# Substitutions in a minibinder against a pentapeptide repeat protein

The target is a pentapeptide repeat-containing protein from Cyanobacteriota.

Target sequence: MQRLSREELLTAFRSGRRQFRELDLSGIDLFQENLRGIDLERALLQDAYLPYTNLSQANLREAVLLRSQLGDAQLYDSDLSQADLSAAALMRATMCGCMLQQASLRGSNLDGADLRGADLRGADLRGASLVKANLEGALLQQADLRGCNLFRAVGVALEEGVCDRTTICPDGHRHSL

Starting binder sequence: NAEEYLKEALEQTNFDLDYVFAGLYFDFPKFKSKEDLEAIKEFFNEHSIEDLKNEKAKEEAKKLKEEVEKR

The predicted pose of the binder on its target:
Amino acid sequence: MQRLSREELLTAFRSGRRQFRELDLSGIDLFQENLRGIDLERALLQDAYLPYTNLSQANLREAVLLRSQLGDAQLYDSDLSQADLSAAALMRATMCGCMLQQASLRGSNLDGADLRGADLRGADLRGASLVKANLEGALLQQADLRGCNLFRAVGVALEEGVCDRTTICPDGHRHSL
Amino acid sequence: NAEEYLKEALEQTNFDLDYVFAGLYFDFPKFKSKEDLEAIKEFFNEHSIEDLKNEKAKEEAKKLKEEVEKR
Repeated sequence: MQRLSREELLTAFRSGRRQFRELDLSGIDLFQENLRGIDLERALLQDAYLPYTNLSQANLREAVLLRSQLGDAQLYDSDLSQADLSAAALMRATMCGCMLQQASLRGSNLDGADLRGADLRGADLRGASLVKANLEGALLQQADLRGCNLFRAVGVALEEGVCDRTTICPDGHRHSL
Repeated sequence: NAEEYLKEALEQTNFDLDYVFAGLYFDFPKFKSKEDLEAIKEFFNEHSIEDLKNEKAKEEAKKLKEEVEKR
């Protein structure tokens, strides 16, 4: 798998290239970069440093974002279907309208994230923290919410997801069996 | 208030100063009180912007420091 440096990626993107599929970008530092509309399908982005990065309308289908830092990133209307976001830091990320179908968000930190209208159907959210996240209009059918912390989350349609007594509901109580 | 904001930011980011300074730069307009300004000045005294690793973060921190010093 080909690897690009930060400077190679940014030079190409600024010159008009949009397709960066299946590249090894593990550990890349793209802090605060504007990559709106970038195509990173199946890219390796584990451990990437992406706070405040603009990835809105990006194609991240099947991307590996394991342990990535995406706090305050802009991801609105991005496609993260089947992406691996396990253990990713996504606190306060703007994720409204995101496609997250079948994504792994296991153990991720989504505290304060804006997930309005996001499609989380079939997503694996086990052990994720969603404290104060906004889930109004989010689709949660078949999403796995066991072990989730949803304290103060807004607009959560819990009845759509898979919950058990390890799920912390928005009121702070454990989900009843 | 700015003091609580900075404390929480340090904890949430595992003391990633580049990230904390970037957040402060973007959120600075929310901090209007004299107490907030003093907490921000103290933060600059406690953490040198020359120790930041990310050049964009360092540039923004310098701009913020100048703005804070004008007040």

All structures and outcomes described here are predictions from a structural model, unverified by experiment.

## Trial 1: A22L/E60Q

What does A22L/E60Q do to the starting design?

Prediction: The variant underperforms in silico. Originally, binder Ala22 in helix 2 rests against target Phe31 and Tyr52, while binder Glu60 in helix 4 hydrogen-bonds to target Gln32. The variant cannot be placed reliably on the target. Leucine may crowd the aromatic rings, but either substitution could be responsible. The starting design is kept.

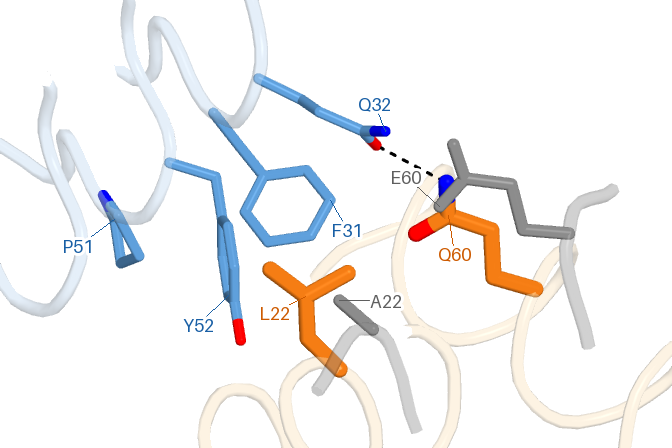
A22L/E60Q near target Phe31, Gln32, Pro51 and Tyr52, with old side chains gray, new ones orange and target residues blue. These views use one predicted model apiece and draw its polar contacts as dashes; the text counts only contacts that most of the models share.

## Trial 2: E60N

How does the starting design respond to E60N?

Prediction: E60N is predicted to impair binding. Asparagine is neutral and shorter than the glutamate that reaches target Gln32. The model finds no dependable arrangement of this complex, so the fate of that hydrogen bond is unknown. Glu60 stays.

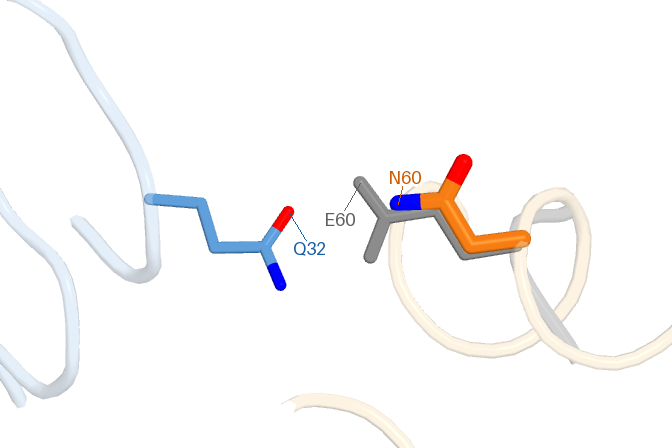
E60N near target Gln32, with the variant laid onto the earlier design's pose.

## Trial 3: A57E

What happens with A57E in helix 4?

Prediction: Predicted affinity is lower, and Ala57 is retained. Its methyl group lies against target Phe31, whereas the glutamate variant has no clear binding position. A larger, charged side chain probably suits this nonpolar contact poorly.

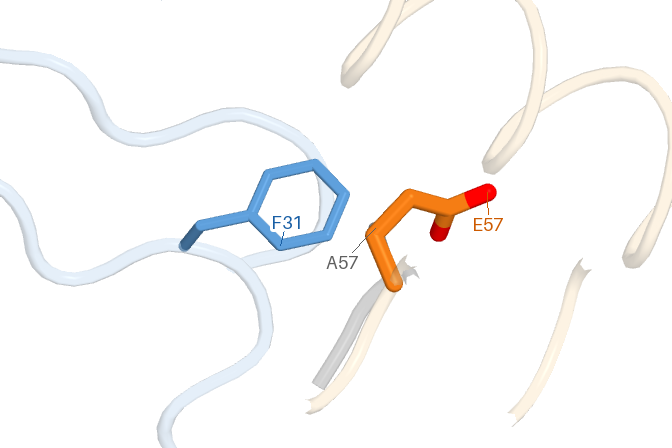
A57E near target Phe31.

## Trial 4: A9L/G23A

How does A9L/G23A compare with the starting design?

Prediction: It outperforms the start by a wide margin in silico and becomes the best design so far. In helix 1, Ala9 has no consistent target contact, while Leu9 grazes target Arg92. In helix 2, Gly23 brushes target Tyr52, and Ala23 brushes both Tyr52 and Arg92.

Binder Tyr19 gains packing against target Met91 but gives up its hydrogen bonds to Arg92 and the backbone of target Gly71. Binder Gln12 also loses its bond to Arg92. Added nonpolar contact may outweigh these losses, and alanine generally stabilizes a helix better than glycine, but neither substitution can be credited separately.

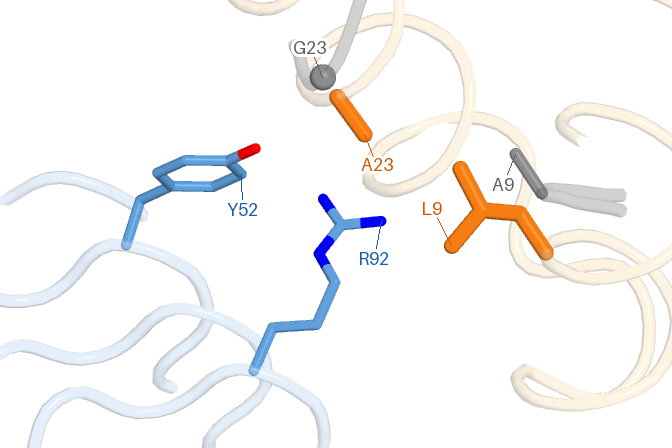
A9L/G23A near target Tyr52 and Arg92.

## Trial 5: K56G

What is the effect of K56G in helix 4?

Prediction: Predicted affinity is much lower than for the best design so far, so Lys56 stays. The lysine's long side chain lies against target Gln32, while glycine makes only a faint contact with target Phe31. Losing that packing, and perhaps loosening the helix, would account for the drop.

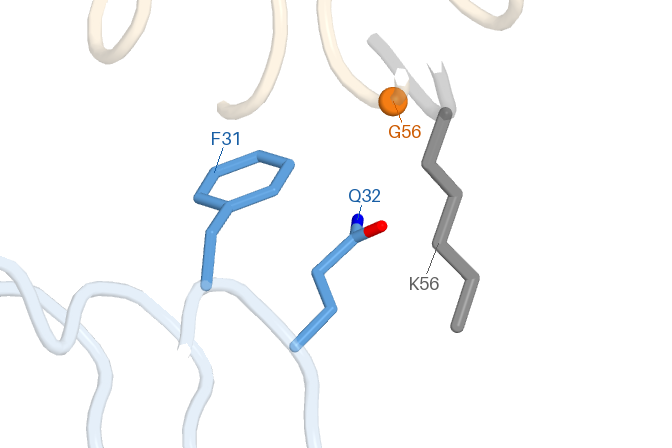
K56G near target Phe31 and Gln32.

## Trial 6: Y5R/E60D

How does the binder fare with Y5R/E60D?

Prediction: The pair underperforms heavily in silico and is dropped. Binder Tyr5 in helix 1 skims target Arg92, and Glu60 bonds to target Gln32; after the change, the binder's placement is uncertain. Arg5 could repel Arg92, or the shorter Asp60 could be poorly positioned for Gln32.

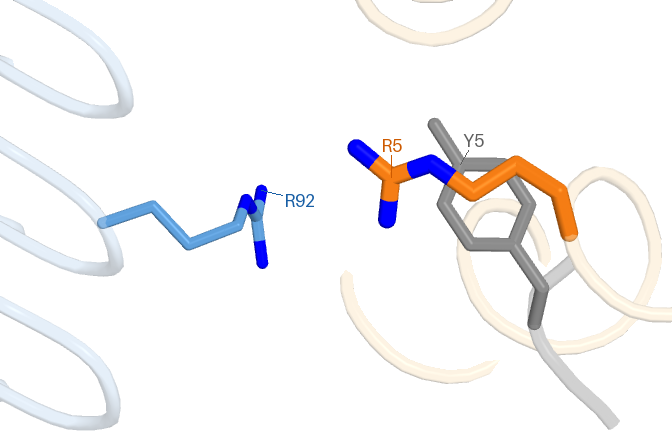
Y5R near target Arg92.

## Trial 7: D16N/A23E

What follows from D16N/A23E?

Prediction: These substitutions are predicted to impair binding severely, and neither is kept. Binder Asp16, in a loop, both hydrogen-bonds to and packs against target Tyr49, while Ala23 lightly meets target Tyr52 and Arg92. No reliable complex emerges for the variant. Asparagine may be a weaker partner for the tyrosine, and glutamate may be too large at position 23, where target Asp72 could also repel it.

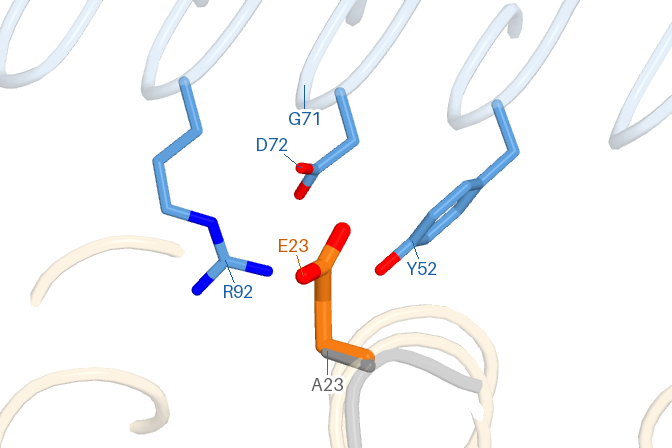
A23E near target Tyr52, Gly71, Asp72 and Arg92, with the variant laid onto the earlier design's pose.

## Trial 8: Y5L

What does Y5L do in helix 1?

Prediction: Predicted affinity is higher, making this the best design so far. Leu5, like the tyrosine before it, only grazes target Arg92, so the contacts do not explain the gain. Leucine's strong preference for helices may help the binder hold its shape.

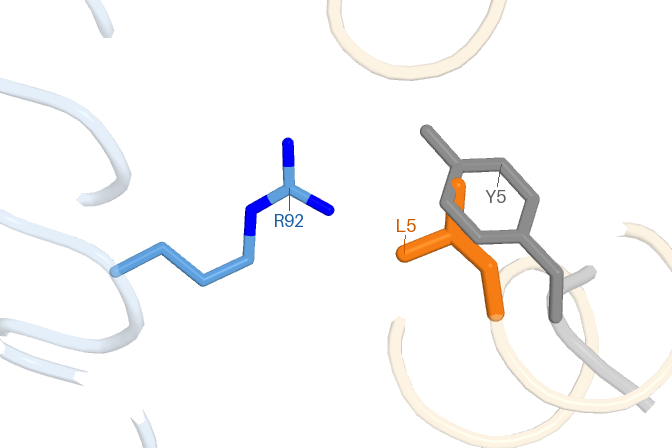
Y5L near target Arg92.

## Trial 9: Q12G/A22L

How does Q12G/A22L affect the interface?

Prediction: It underperforms the best design so far by a large margin in silico and is set aside. In helix 1, Gln12's hydrogen bond to target Asp111 gives way to a bond from the Gly12 backbone to target Asn109. Leu22 keeps the contact with target Phe31 but loses the one Ala22 makes with Tyr52.

Binder Asp16 and Asn54 gain hydrogen bonds to target Gln69 and Asp29, respectively. However, binder Glu60 loses its bond to target Gln32, and binder Lys56 comes close to the like-charged target Arg6. These scattered changes suggest a shifted binder, perhaps from leucine's bulk or glycine's flexibility.

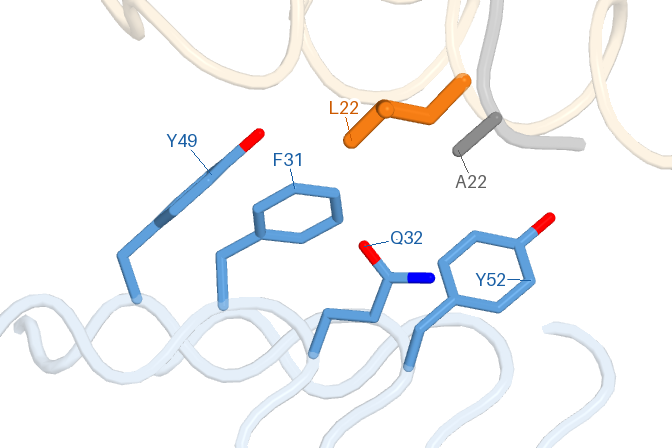
A22L near target Phe31, Gln32, Tyr49 and Tyr52.

## Trial 10: D16T/A57Q

What is the outcome of D16T/A57Q?

Prediction: Predicted affinity falls sharply, and the pair is discarded. The substitutions replace Asp16 at target Tyr49 and Ala57 at target Phe31, and the model cannot settle on a position for the variant. Threonine may not reproduce aspartate's hydrogen bond, while glutamine, like the earlier glutamate, may be too large at position 57.

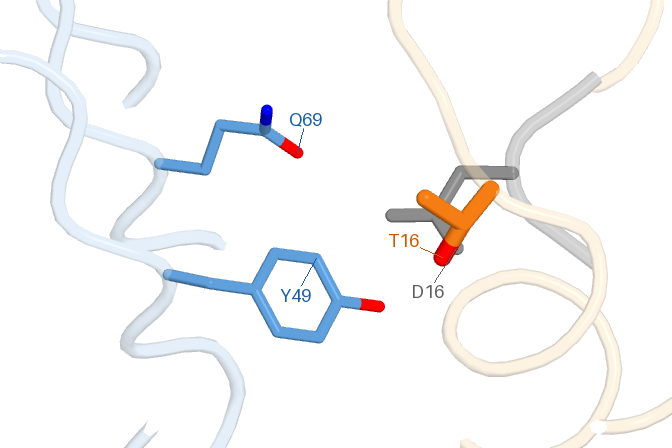
D16T near target Tyr49 and Gln69, with the variant laid onto the earlier design's pose.

## Trial 11: E60N

How does E60N behave in a binder that now carries Y5L/A9L/G23A?

Prediction: It again underperforms in silico, so Glu60 remains. This time Asn60 is modelled with the same hydrogen bond to target Gln32 that glutamate makes. Binder Lys56 gains packing against target Phe31, while binder Ala22 loses its contact with that ring. The exchange may be unfavorable, even though the hydrogen bond survives.

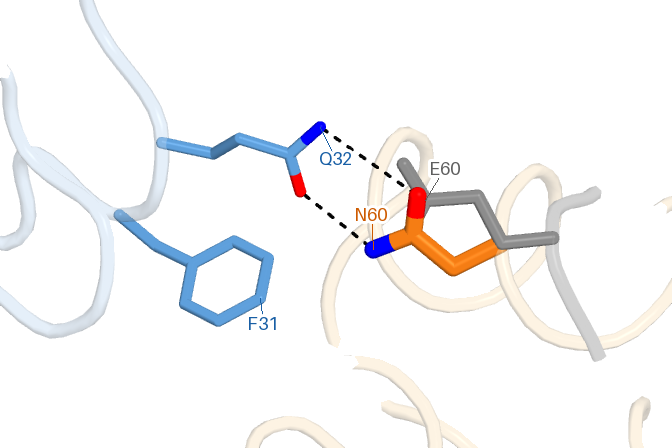
E60N near target Phe31 and Gln32.

## Trial 12: A23P

What happens when A23P is introduced into helix 2?

Prediction: A23P is predicted to impair binding greatly, and Ala23 stays. The alanine sits lightly against target Tyr52 and Arg92, whereas the proline variant cannot be positioned with confidence. Proline lacks the backbone NH that a helix needs and probably distorts the segment carrying binder Tyr19, Ala22 and Phe26.

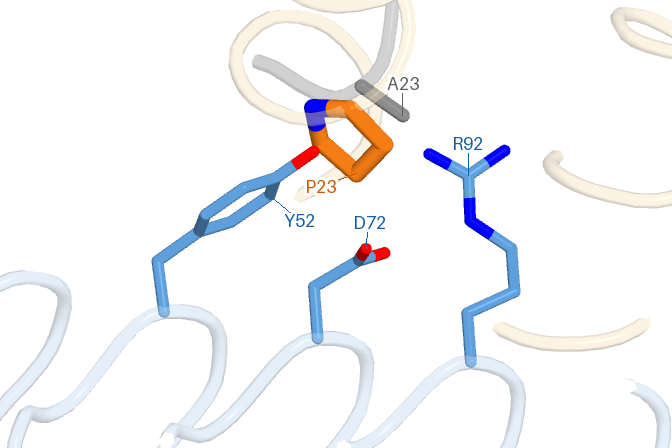
A23P near target Tyr52, Asp72 and Arg92, with the variant laid onto the earlier design's pose.

## Trial 13: L24A

What is the effect of L24A, also in helix 2?

Prediction: The variant outperforms the best design so far in silico and takes its place. Neither Leu24 nor Ala24 contacts the target consistently, but binder Leu5 now packs against target Arg92. The effect is presumably indirect: a smaller side chain may let the binder's helices settle differently.

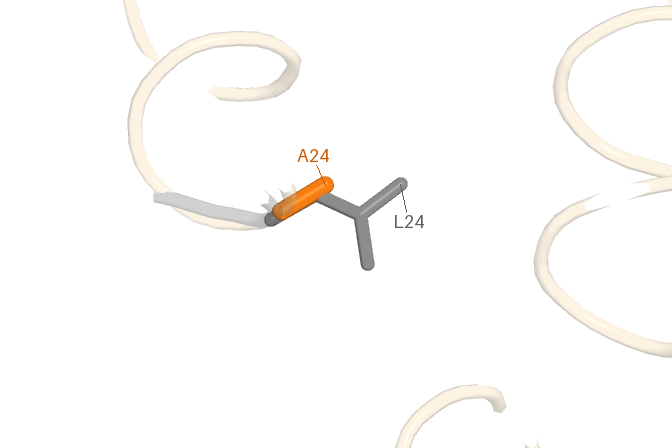
L24A, with no target residue close enough to be drawn.

## Trial 14: L6I/E60N

How does the design respond to L6I/E60N?

Prediction: The combination is predicted to improve binding and is carried forward. Position 6 in helix 1 makes no lasting target contact as either leucine or isoleucine, and Asn60 preserves the hydrogen bond to target Gln32. Binder Lys56 gains packing on target Phe31, a hydrogen bond to the Gln32 backbone and a salt bridge with target Glu33. Meanwhile, binder Leu5 no longer packs on target Arg92, and binder Gln12 loses its bond to target Asp111.

The fuller engagement of Lys56 may explain the gain. Since E60N alone underperforms in earlier designs, the result could reflect L6I, the pairing, or the presence of Ala24.

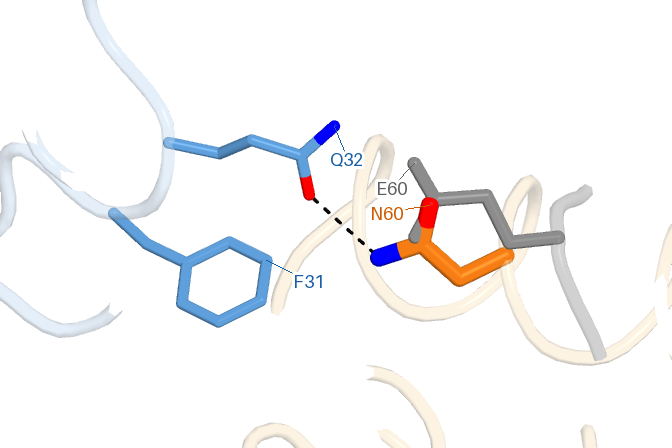
E60N near target Phe31 and Gln32.

## Trial 15: A23H

What does A23H do at the interface?

Prediction: Predicted affinity is far lower, and Ala23 is retained. Where alanine makes only light contact, His23 hydrogen-bonds to target Tyr52 and Asp72 and packs against target Arg92. Binder Tyr19 regains its bond to Arg92 but loses its packing on target Met91, and binder Asp27 loses a salt bridge with Arg92. The bulky ring seems to displace interactions worth more than those it adds.

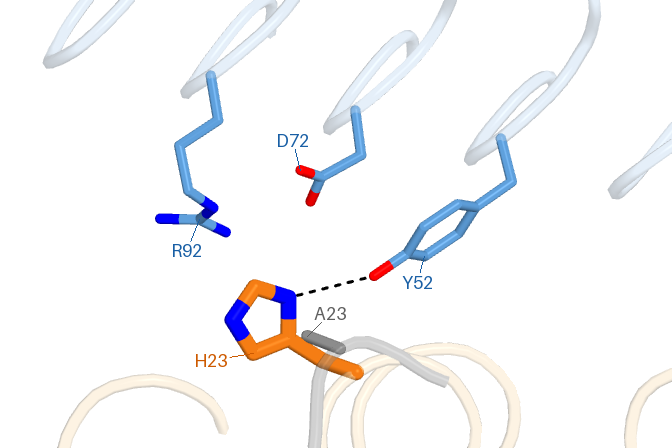
A23H near target Tyr52, Asp72 and Arg92.

## Trial 16: L5K/A57V

How does L5K/A57V compare with the best design so far?

Prediction: It underperforms badly in silico and is not adopted. Leu5 lies at the edge of target Arg92 and Ala57 against target Phe31, but the variant has no well-defined placement. Lysine puts a positive charge near Arg92, and branched valine is bulkier than alanine and less suited to a helix. Either could contribute.

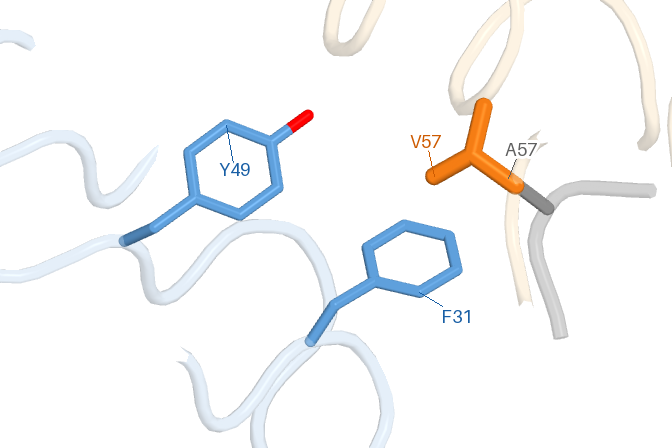
A57V near target Phe31 and Tyr49.

## Trial 17: D18N/A22R

What results from D18N/A22R in helix 2?

Prediction: The pair is predicted to impair binding strongly, so the best design so far stands. Binder Asp18 only brushes target Phe31 and Tyr49, while Ala22 fits against Phe31 and Tyr52. The variant's binding position is unresolved. Arginine may overfill the space at position 22, though removing the charge at position 18 could also matter.

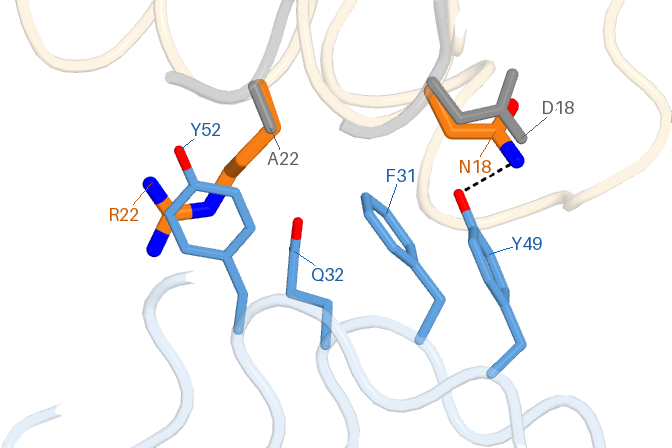
D18N/A22R near target Phe31, Gln32, Tyr49 and Tyr52.

## The resulting design

The best design overall comes from trial 14 and carries Y5L/L6I/A9L/G23A/L24A/E60N. It far outperforms the starting design in silico, and its interface is modelled with confidence.

Final binder sequence: NAEELIKELLEQTNFDLDYVFAAAYFDFPKFKSKEDLEAIKEFFNEHSIEDLKNEKAKENAKKLKEEVEKR

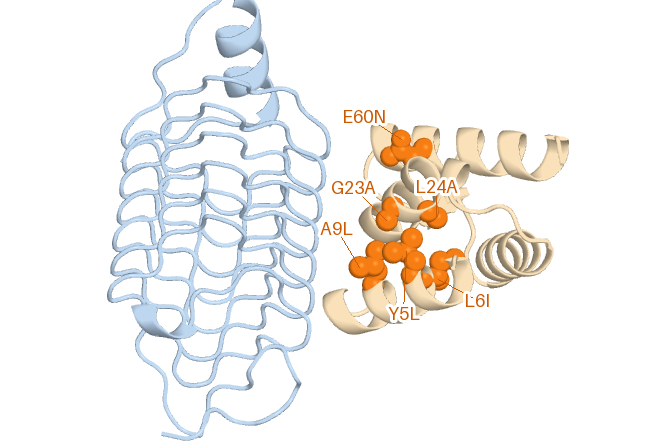
The final complex, with the target pale blue, the binder pale orange and side chains that differ from the start shown as orange spheres.

## What does this target want from a binder?

The predictions favor helices that fit closely against the target's loops, especially Phe31, Tyr49 and Tyr52. Aromatic residues in binder helix 2 carry much of the interface. Tyr19 packs on target Pro51, Tyr52, Gly71, Asp72 and Met91 and hydrogen-bonds to Asp72, while Phe26 rests on target Gln32 and Tyr52. Neither is varied in these trials.

Alanine is favored at binder positions 22, 23 and 57, close to the target's rings. Every larger replacement tried underperforms in silico, although only A57E, A23P and A23H isolate the effect.

Around this core, the modelled interface pairs binder Asp16 with target Tyr49, binder Asp27 with target Arg92, and binder Asn54 with target Phe31. Position 56 favors the long, positive lysine, which reaches target Phe31, Gln32 and Glu33. Position 60 offers a hydrogen bond to Gln32, with the choice of glutamate or asparagine depending on the rest of the binder.

Away from the core, the predictions favor Leu5 and Ala24, with Leu9 and Ile6 supported only in combination. They argue against proline at position 23, glycine at 56 and, more tentatively, positive charge at 5 near target Arg92. They also caution against adding hydrogen bonds at the expense of existing packing and salt bridges.